The target is a DUF2478 domain-containing protein from Hyphomicrobiales.

Target sequence: MTERIIALQGAASFVVQTRLASFARARAAEGLRVVGVLEEFGGSIATGCAGRALRDLKTERRHMIGQDLGKGSLACHLDASAVAEACQDVLNAIEAGPDVVVLAKFGKLESARSGLIDAFAAAAARNLPVVTSVAPVFAETWQRYSAPLARFVQPTDAALETWWRALTEERGPARRFYSVG

Starting minibinder sequence: GKRRIRIRVELEPGIVIEREVEVDVDDRNDYKNHYVVIRHNGKDYLVIIGYDPSTGRYESKAILLKKQ

In silico complex, binder last:
């Protein structure tokens, strides 16, 4: 009944990542093992792209994923190898059997079956709860990728807590029927 | 289009300012991160601004910039 995978949509990315961070902190305060990555912004005068990082929720390692190729945000390039390194850290953490996985976003790299895609697949295969975000431009691609396992949720603390409560009351990290693939 | 918004941001612990800033918004549900540089007391801060539709307000965060 309650989907084990949700995607936040409908606010600025900075706000969405703030909500994901709050959710992760709340679960950690409850003693749950939270793994994954959050996107962070800022940290350089070349605004936007160059200041972007993925921070691992277990190890706290930061992977600088933005590359400023000269024209600030207009020349923004994502460092695919840095994202792949972040993904490997998450894969290692998922293998240890966490309670919930938080993945910063499903975006351009994931739409092309790279970036964090292996972490999404690993979490789904283990029937783990997943919280992520999806910008509107990638919503259709996400739905094709994730259906019928996921739904969109408003990017608010209240919506996240309502989902989490419903999920845990119906079943804990209980066995889900194994999907094909 | 350009929109003027009023932000309240803590630049450093105990240093809170209010500023009217201009952001470029393409629709009513502003989904973009906006970045502005604010100078205060000789220091430059990168201010990240994002709209939160659940409150109807813009949230902001400041990061002190280092000079070369």
């Amino acid at each position: 009944m309650t989907e084990r995978i949700i995607a936040l949509q409908g606010a600025a990315s900075f706000v969405v990542q703030t909500r994901l961070a709050s959710f992760a902190r709340a679960r950690a305060a409850e003693g749950l093992r939270v793994v994954g990555v959050l996107e962070e912004f800022g940290g350089s005068i070349a605004t936007g792209c160059a200041g972007r990082a993925l921070r691992d929720l277990k190890t706290e390692r930061r992977h600088m994923i933005g590359q400023d190729l000269g024209k600030g945000s207009l020349a923004c390039h994502l460092d695919a190898s840095a994202v792949a390194e972040a993904c490997q850290d998450v894969l290692n953490a998922i293998e240890a059997g966490p309670d919930v996985v938080v993945l910063a976003k499903f975006g351009k790299l994931e739409s092309a079956r790279s970036g964090l895609i292996d972490a999404f697949a690993a979490a789904a295969a283990r029937n783990l709860p997943v919280v992520t975000s999806v910008a509107p431009v990638f919503a259709e691609t996400w739905q094709r990728y994730s259906a019928p396992l996921a739904r969109f949720v408003q990017p608010t603390d209240a919506a996240l807590e309502t989902w989490w409560r419903a999920l845990t009351e119906e079943r804990g990290p209980a066995r889900r029927f194994y999907s094909v693939g | 289009g350009k929109r003027r918004i009023r932000i309240r941001v803590e630049l450093e612990p105990g240093i809170v300012i209010e500023r009217e800033v201009e952001v470029d918004v393409d629709d009513r549900n502003d989904y973009k991160n906006h970045y502005v540089v604010i100078r205060h007391n000789g220091k430059d801060y990168l201010v990240i601004i994002g709209y939160d539709p659940s409150t109807g307000r813009y949230e902001s965060k400041a990061i002190l910039l280092k000079k070369q």

All structures and binding outcomes described here are computational predictions, and none has been measured.

The first mutant changes aspartate 30 to glutamate, tyrosine 35 to methionine and aspartate 52 to methionine. Predicted binding is much weaker than for the starting design, which remains the incumbent. There, the binder's Tyr35 lies against target Thr47 and Gly48, Asp52 meets target Val15 and forms a salt bridge with Arg19, and Asp30 only grazes the target. Methionine offers neither a flat ring nor a charge, but the mutant has no reliable placement on the target, so its new contacts are unknown.

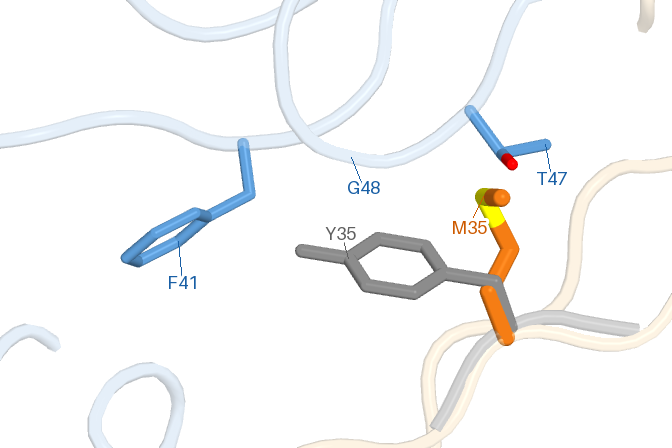
Tyrosine 35 to methionine near target Phe41, Thr47 and Gly48, overlaid on the incumbent's pose, with the old side chain gray, the new one orange and target residues blue. In every panel, a dashed line is a polar contact in that particular model; the text counts only contacts that most of the models share.

With serine 54 to histidine, glutamate 59 to tyrosine and serine 60 to histidine, predicted affinity is far lower. Binder Glu59, on the fifth strand, pairs with target Arg19, while the serines brush target Thr156 and Phe14. The mutant gives up that charge and adds three rings, possibly crowding the interface, though its pose is too uncertain to tell.

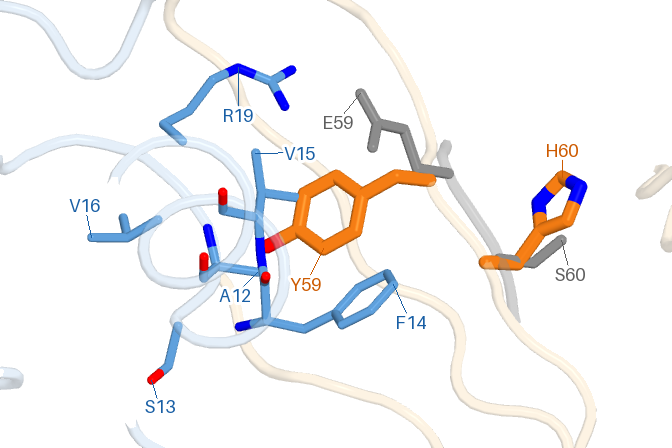
Glutamate 59 to tyrosine and serine 60 to histidine, overlaid near target Phe14, Val15 and Arg19.

The next mutant combines tyrosine 31 to glutamate, leucine 46 to methionine and glycine 50 to serine. Computed binding goes down sharply. The binder's loop residue Tyr31 rests on target Gly10, Ala11 and Pro136, a nonpolar patch that should suit a ring better than a carboxylate. Leu46 and Gly50 lie on the binder's fourth strand, the former against target Gly42 and the latter just reaching Ala12, Phe14 and Val15. No dependable pose shows which replacement matters.

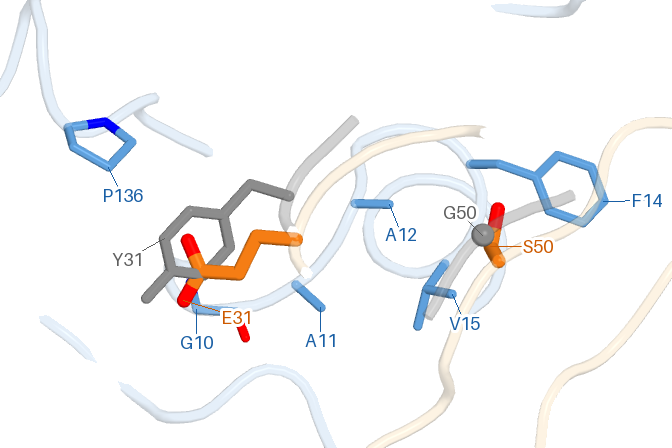
Tyrosine 31 to glutamate and glycine 50 to serine beside target Ala11, Phe14 and Pro136.

Changing glycine 50 to proline, glutamate 59 to glutamine and leucine 65 to alanine gives a design predicted to bind much worse, with no settled pose. Proline lacks the backbone NH used in strand pairing and may distort the binder's sheet. Glutamine cannot keep the salt bridge to target Arg19, and alanine shortens a side chain that leans on target Ile45.

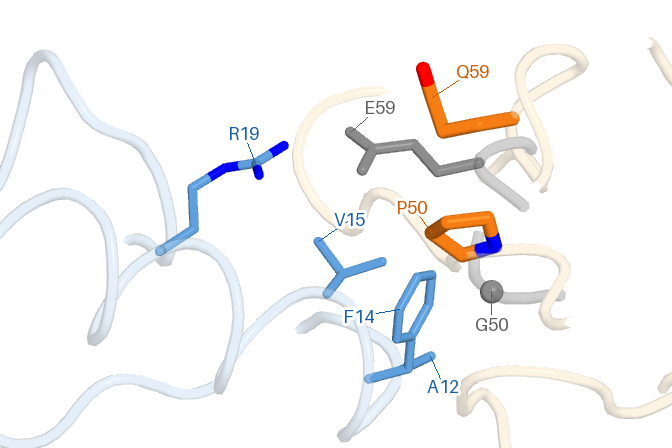
Glycine 50 to proline and glutamate 59 to glutamine, overlaid near target Phe14, Val15 and Arg19.

For tyrosine 31 to glutamine, aspartate 52 to asparagine and glutamate 59 to lysine, predicted affinity is far lower. Both acidic partners of target Arg19 disappear, one becoming positive, and the ring over target Pro136 gives way to a polar chain. The mutant's placement is unresolved, so these effects cannot be separated.

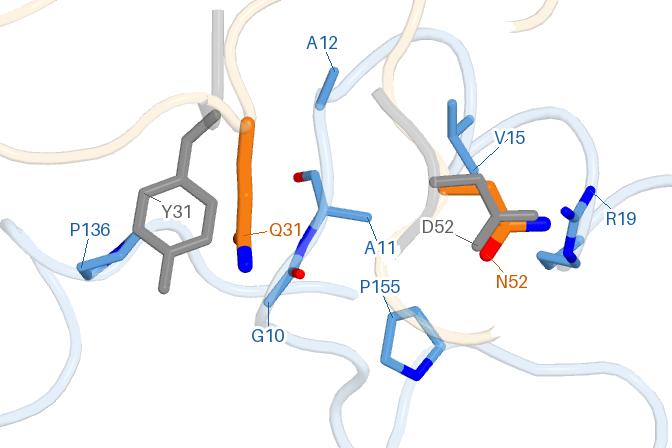
Tyrosine 31 to glutamine and aspartate 52 to asparagine, overlaid near target Ala11, Arg19 and Pro136.

Asparagine 33 to serine, isoleucine 48 to valine and glycine 50 to isoleucine together make predicted binding much weaker. In the incumbent, Asn33 reaches from a loop to hydrogen-bond with the backbone of target Ser13 and Phe14, and Ile48 sits against the rings of target Phe14 and Phe41. Shorter side chains may fall short of these partners, while isoleucine adds bulk at binder position 50. No credible pose is available to check this.

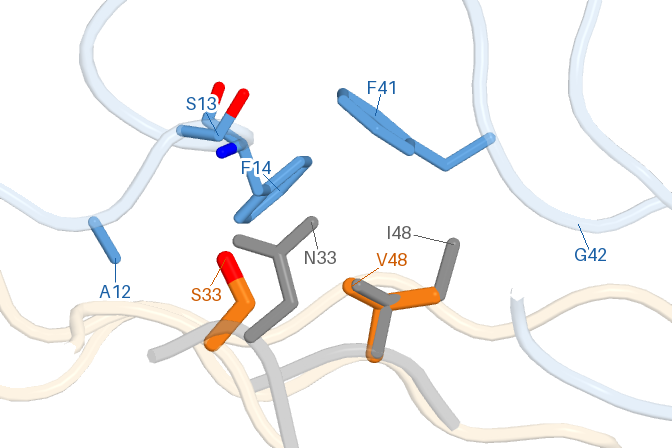
Asparagine 33 to serine and isoleucine 48 to valine, overlaid near target Ser13, Phe14 and Phe41.

Another mutant carries tyrosine 35 to arginine, leucine 46 to isoleucine and leucine 65 to phenylalanine. Computed binding falls steeply. All three original residues face one target loop, at Thr47 and Gly48, Gly42, and Ile45 respectively. A flexible, charged arginine may cover this loop less well than a ring, but the new contacts cannot be trusted.

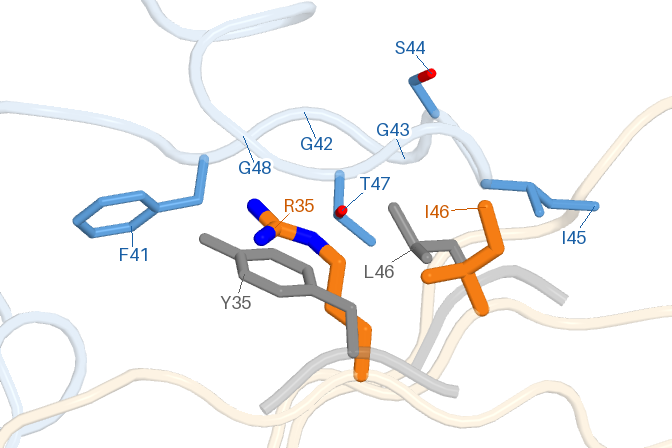
Tyrosine 35 to arginine and leucine 46 to isoleucine beside target Gly42, Thr47 and Gly48.

When the replacements are aspartate 30 to tyrosine, leucine 46 to glutamine and glycine 50 to tyrosine, the design is predicted to bind far worse and finds no convincing pose. A polar amide takes over the position against target Gly42. Binder Gly50 already skims the target without a side chain, which suggests little room for tyrosine.

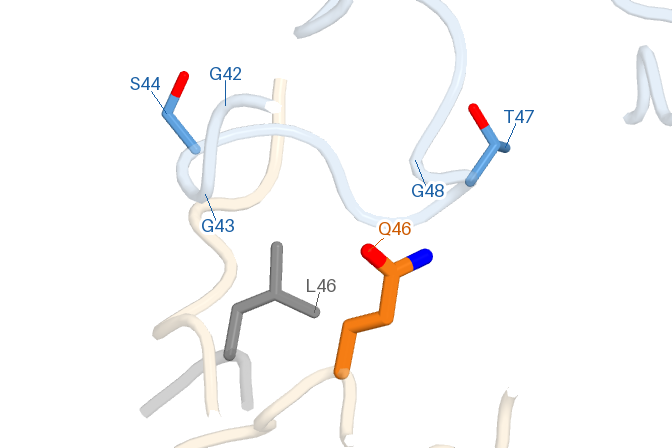
Leucine 46 to glutamine beside target Gly42, Gly43 and Gly48.

With aspartate 52 to leucine, proline 53 to lysine and glutamate 59 to alanine, predicted affinity is much lower. Neither salt bridge to target Arg19 can form, and a long, charged chain replaces the compact proline against target Ala11. Without a reliable pose, the drop cannot be assigned to either change in chemistry.

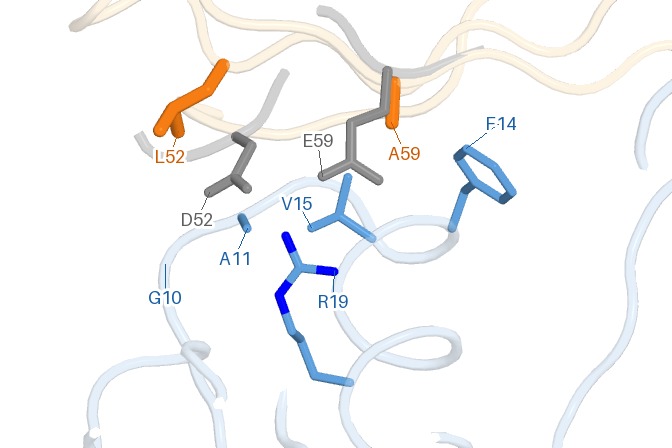
Aspartate 52 to leucine and glutamate 59 to alanine, overlaid near target Phe14, Val15 and Arg19.

Lysine 32 to glycine, asparagine 33 to aspartate and tyrosine 51 to leucine yield far weaker predicted binding and an uncertain pose. Binder Lys32 and Tyr51 make only glancing contact, near target Ala12. Aspartate keeps the shape of Asn33 but brings a charge next to target Phe14, which may be costly to bury.

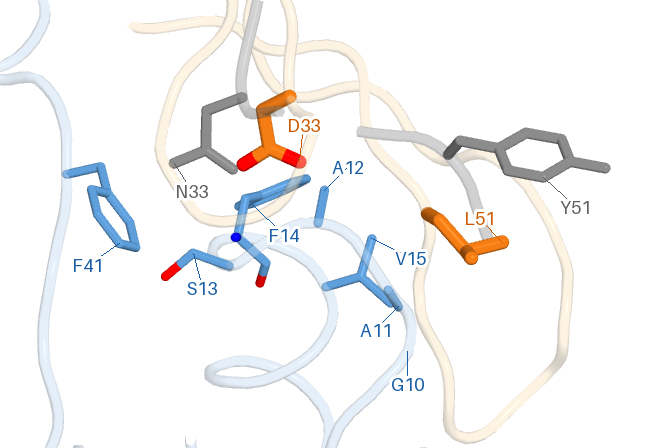
Asparagine 33 to aspartate and tyrosine 51 to leucine, overlaid near target Ala12, Ser13 and Phe14.

The following mutant has tyrosine 35 to valine, aspartate 52 to asparagine and lysine 61 to serine. Computed binding goes down, though less steeply than in the preceding mutants. Valine offers less surface to target Thr47 and Gly48, asparagine has no charge for Arg19, and serine lacks the long chain that binder Lys61 lays on Phe14. The resulting contacts are undetermined.

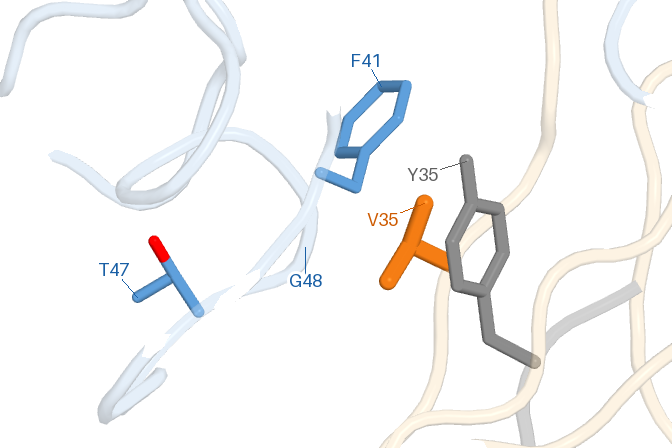
Tyrosine 35 to valine beside target Phe41, Thr47 and Gly48.

Tyrosine 31 to leucine, glycine 50 to leucine and proline 53 to threonine leave predicted affinity far lower, again without a firm pose. Leucine keeps binder position 31 nonpolar, so greasiness may not suffice against target Pro136. Crowding at position 50, or a polar group against target Ala11, could equally be responsible.

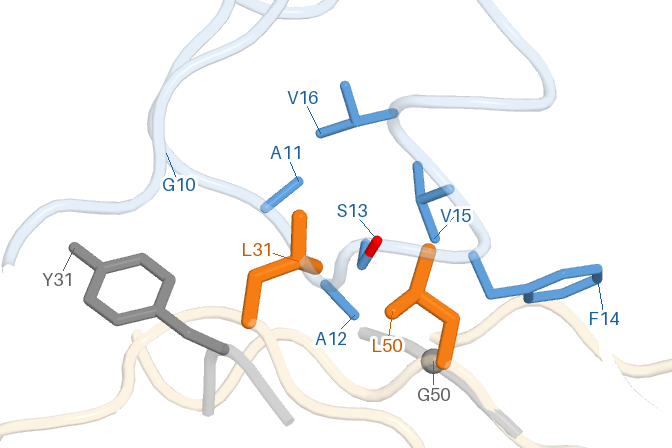
Tyrosine 31 to leucine and glycine 50 to leucine, overlaid near target Ala11, Phe14 and Val15.

With asparagine 33 to histidine, leucine 46 to tyrosine and proline 53 to alanine, predicted binding is much stronger, and this mutant becomes the incumbent. Binder His33 keeps the hydrogen bonds to the backbone of target Ser13 and Phe14, and its ring now meets Phe41 as well as Phe14. Ala53 has the backbone NH that proline lacks and forms a main-chain hydrogen bond with target Gly10. Tyr46 only grazes target Gly48. The first two changes plausibly explain the gain, although neither is isolated.

Elsewhere, binder Asp52 shifts from target Val15 to Ala11, and Glu59 gains contact with Phe14. Both salt bridges to target Arg19 vanish, so they appear dispensable in this arrangement.

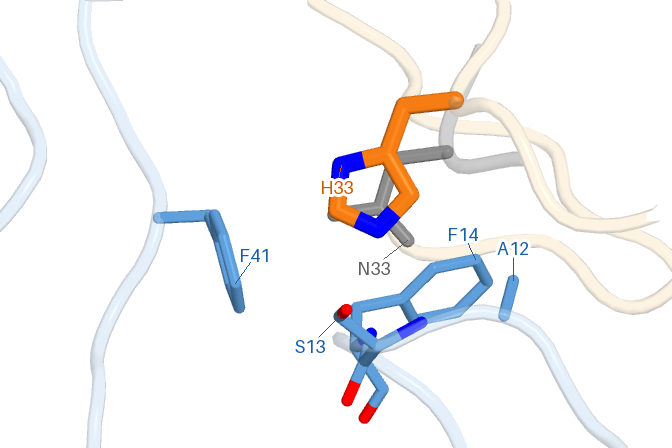
Asparagine 33 to histidine beside target Ser13, Phe14 and Phe41.

On this background, tyrosine 46 to leucine, glycine 50 to alanine and arginine 57 to glutamate send computed binding sharply down, with no trustworthy pose. Binder Tyr46 has little contact to lose and Arg57 has no consistent contact at all. Even a methyl group may be too much at position 50, beside target Ala12 and Phe14, though the charge reversal could also contribute.

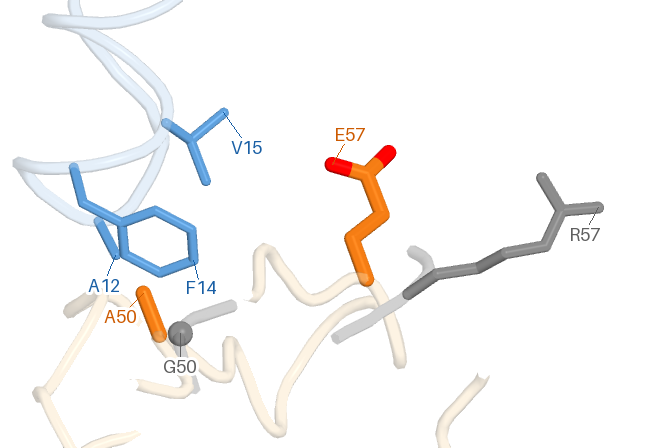
Arginine 57 to glutamate and glycine 50 to alanine, overlaid near target Ala12, Phe14 and Val15.

Tyrosine 35 to tryptophan, tyrosine 46 to glycine and glutamate 59 to alanine give a design that is predicted to bind better and takes over as the incumbent. In the previous incumbent, Tyr35 on the third strand no longer touches the target steadily. The larger tryptophan restores contact with target Thr47 and Gly48, perhaps helped by room freed at binder Gly46, which makes no lasting contact itself. Ala59 leaves target Val15 but stays on Phe14, and His33 now also lies against target Ser13. The indole is a plausible source of the gain, but the three replacements are only seen together.

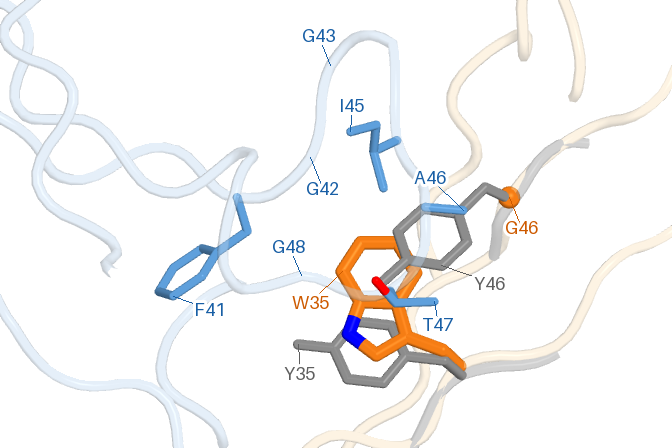
Tyrosine 35 to tryptophan and tyrosine 46 to glycine beside target Gly42, Thr47 and Gly48.

For asparagine 29 to glutamate, histidine 33 to aspartate and alanine 59 to leucine, predicted affinity is far lower than the incumbent's. Binder Asp33 keeps the backbone hydrogen bonds and the contact with target Ser13, but loses the packing on Phe14 and Phe41. Leu59 meets target Val15 instead of Phe14, and Glu29 gains only a faint touch on Pro136. Hydrogen bonding thus seems insufficient without cover for the two phenylalanines.

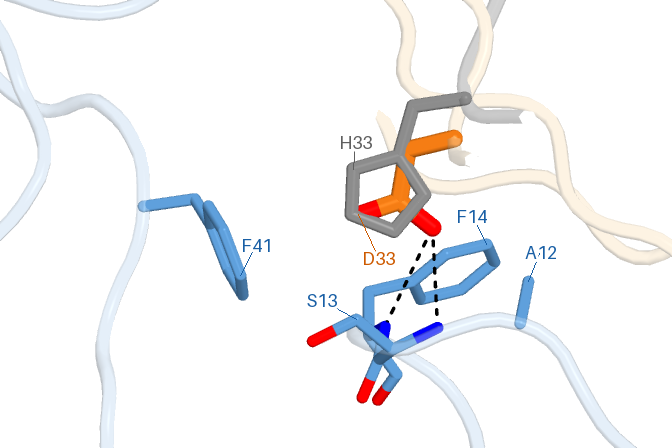
Histidine 33 to aspartate beside target Ser13, Phe14 and Phe41.

Aspartate 52 to proline, alanine 59 to serine and leucine 64 to valine make predicted binding much weaker and leave the pose unresolved. Proline may strain the binder's backbone at target Ala11, right beside the hydrogen bond from Ala53 to target Gly10. Serine puts a hydroxyl by target Phe14, while binder Leu64 has only slight contact with Gly43 to lose.

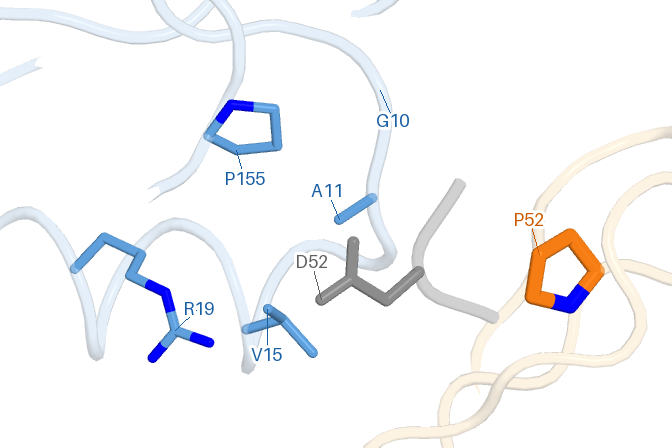
Aspartate 52 to proline, overlaid near target Gly10, Ala11 and Val15.

With isoleucine 48 to valine, isoleucine 49 to valine and alanine 53 to glutamate, computed binding drops heavily. Valine trims the binder's Ile48 where it meets target Phe14 and Phe41, whereas Ile49 hardly reaches Phe14. Glutamate could in principle keep the backbone bond to target Gly10, but adds bulk and charge. No reliable pose distinguishes these explanations.

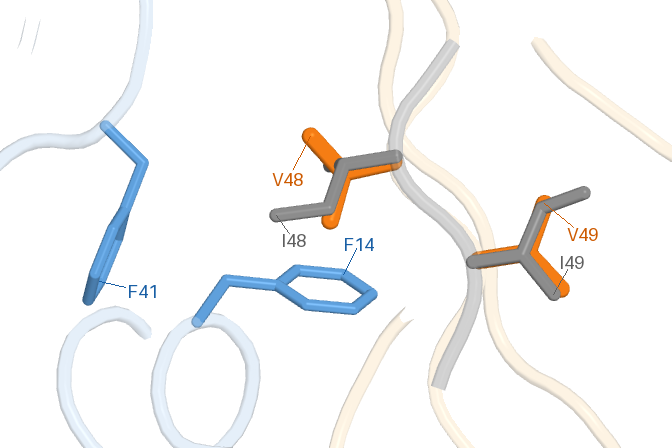
Isoleucine 48 to valine and isoleucine 49 to valine, overlaid near target Phe14 and Phe41.

The best design overall therefore carries asparagine 33 to histidine, tyrosine 35 to tryptophan, leucine 46 to glycine, proline 53 to alanine and glutamate 59 to alanine. It is predicted to bind far better than the starting design, with a confidently modelled interface.

Final sequence: GKRRIRIRVELEPGIVIEREVEVDVDDRNDYKHHWVVIRHNGKDYGVIIGYDASTGRYASKAILLKKQ

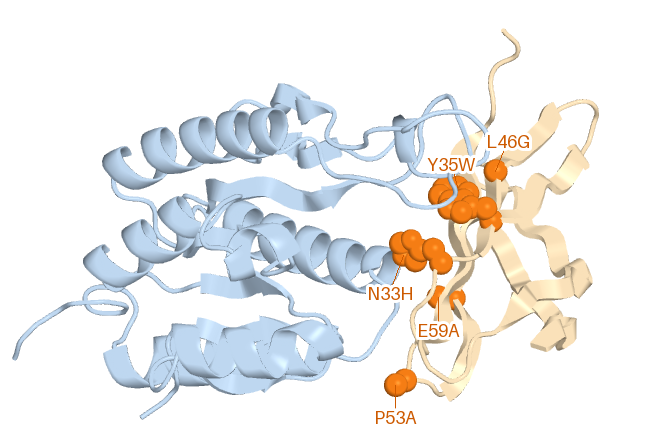
The final complex, with the target pale blue, the binder pale orange and side chains that differ from the start as orange spheres.

The predictions favor a binder that covers target Phe14 and Phe41. Binder His33 does this with a ring that also hydrogen-bonds to the target backbone, and Ile48 supplies nonpolar bulk, with Ala59 and Lys61 adding contact on Phe14. Along target Gly10 to Ala12, they favor close backbone pairing, with binder Tyr51 bonded to Ala12, a small Ala53 bonded to Gly10, and Asp52 resting on Ala11. Broad aromatic side chains suit the flanks: binder Tyr31 covers that same stretch and target Pro136, and Trp35 lies on target Thr47 and Gly48. Binder Ile63 meets target Gly42, while position 46 can do without a side chain, and salt bridges to target Arg19 appear unnecessary.

The predictions argue against any side chain at binder position 50, aspartate at 33, valine at 48, proline in the fourth strand, long charged residues at 53, and loss of the ring at 31 or 35. Each accompanies weaker predicted binding, but always alongside other replacements, so these cautions remain inferences.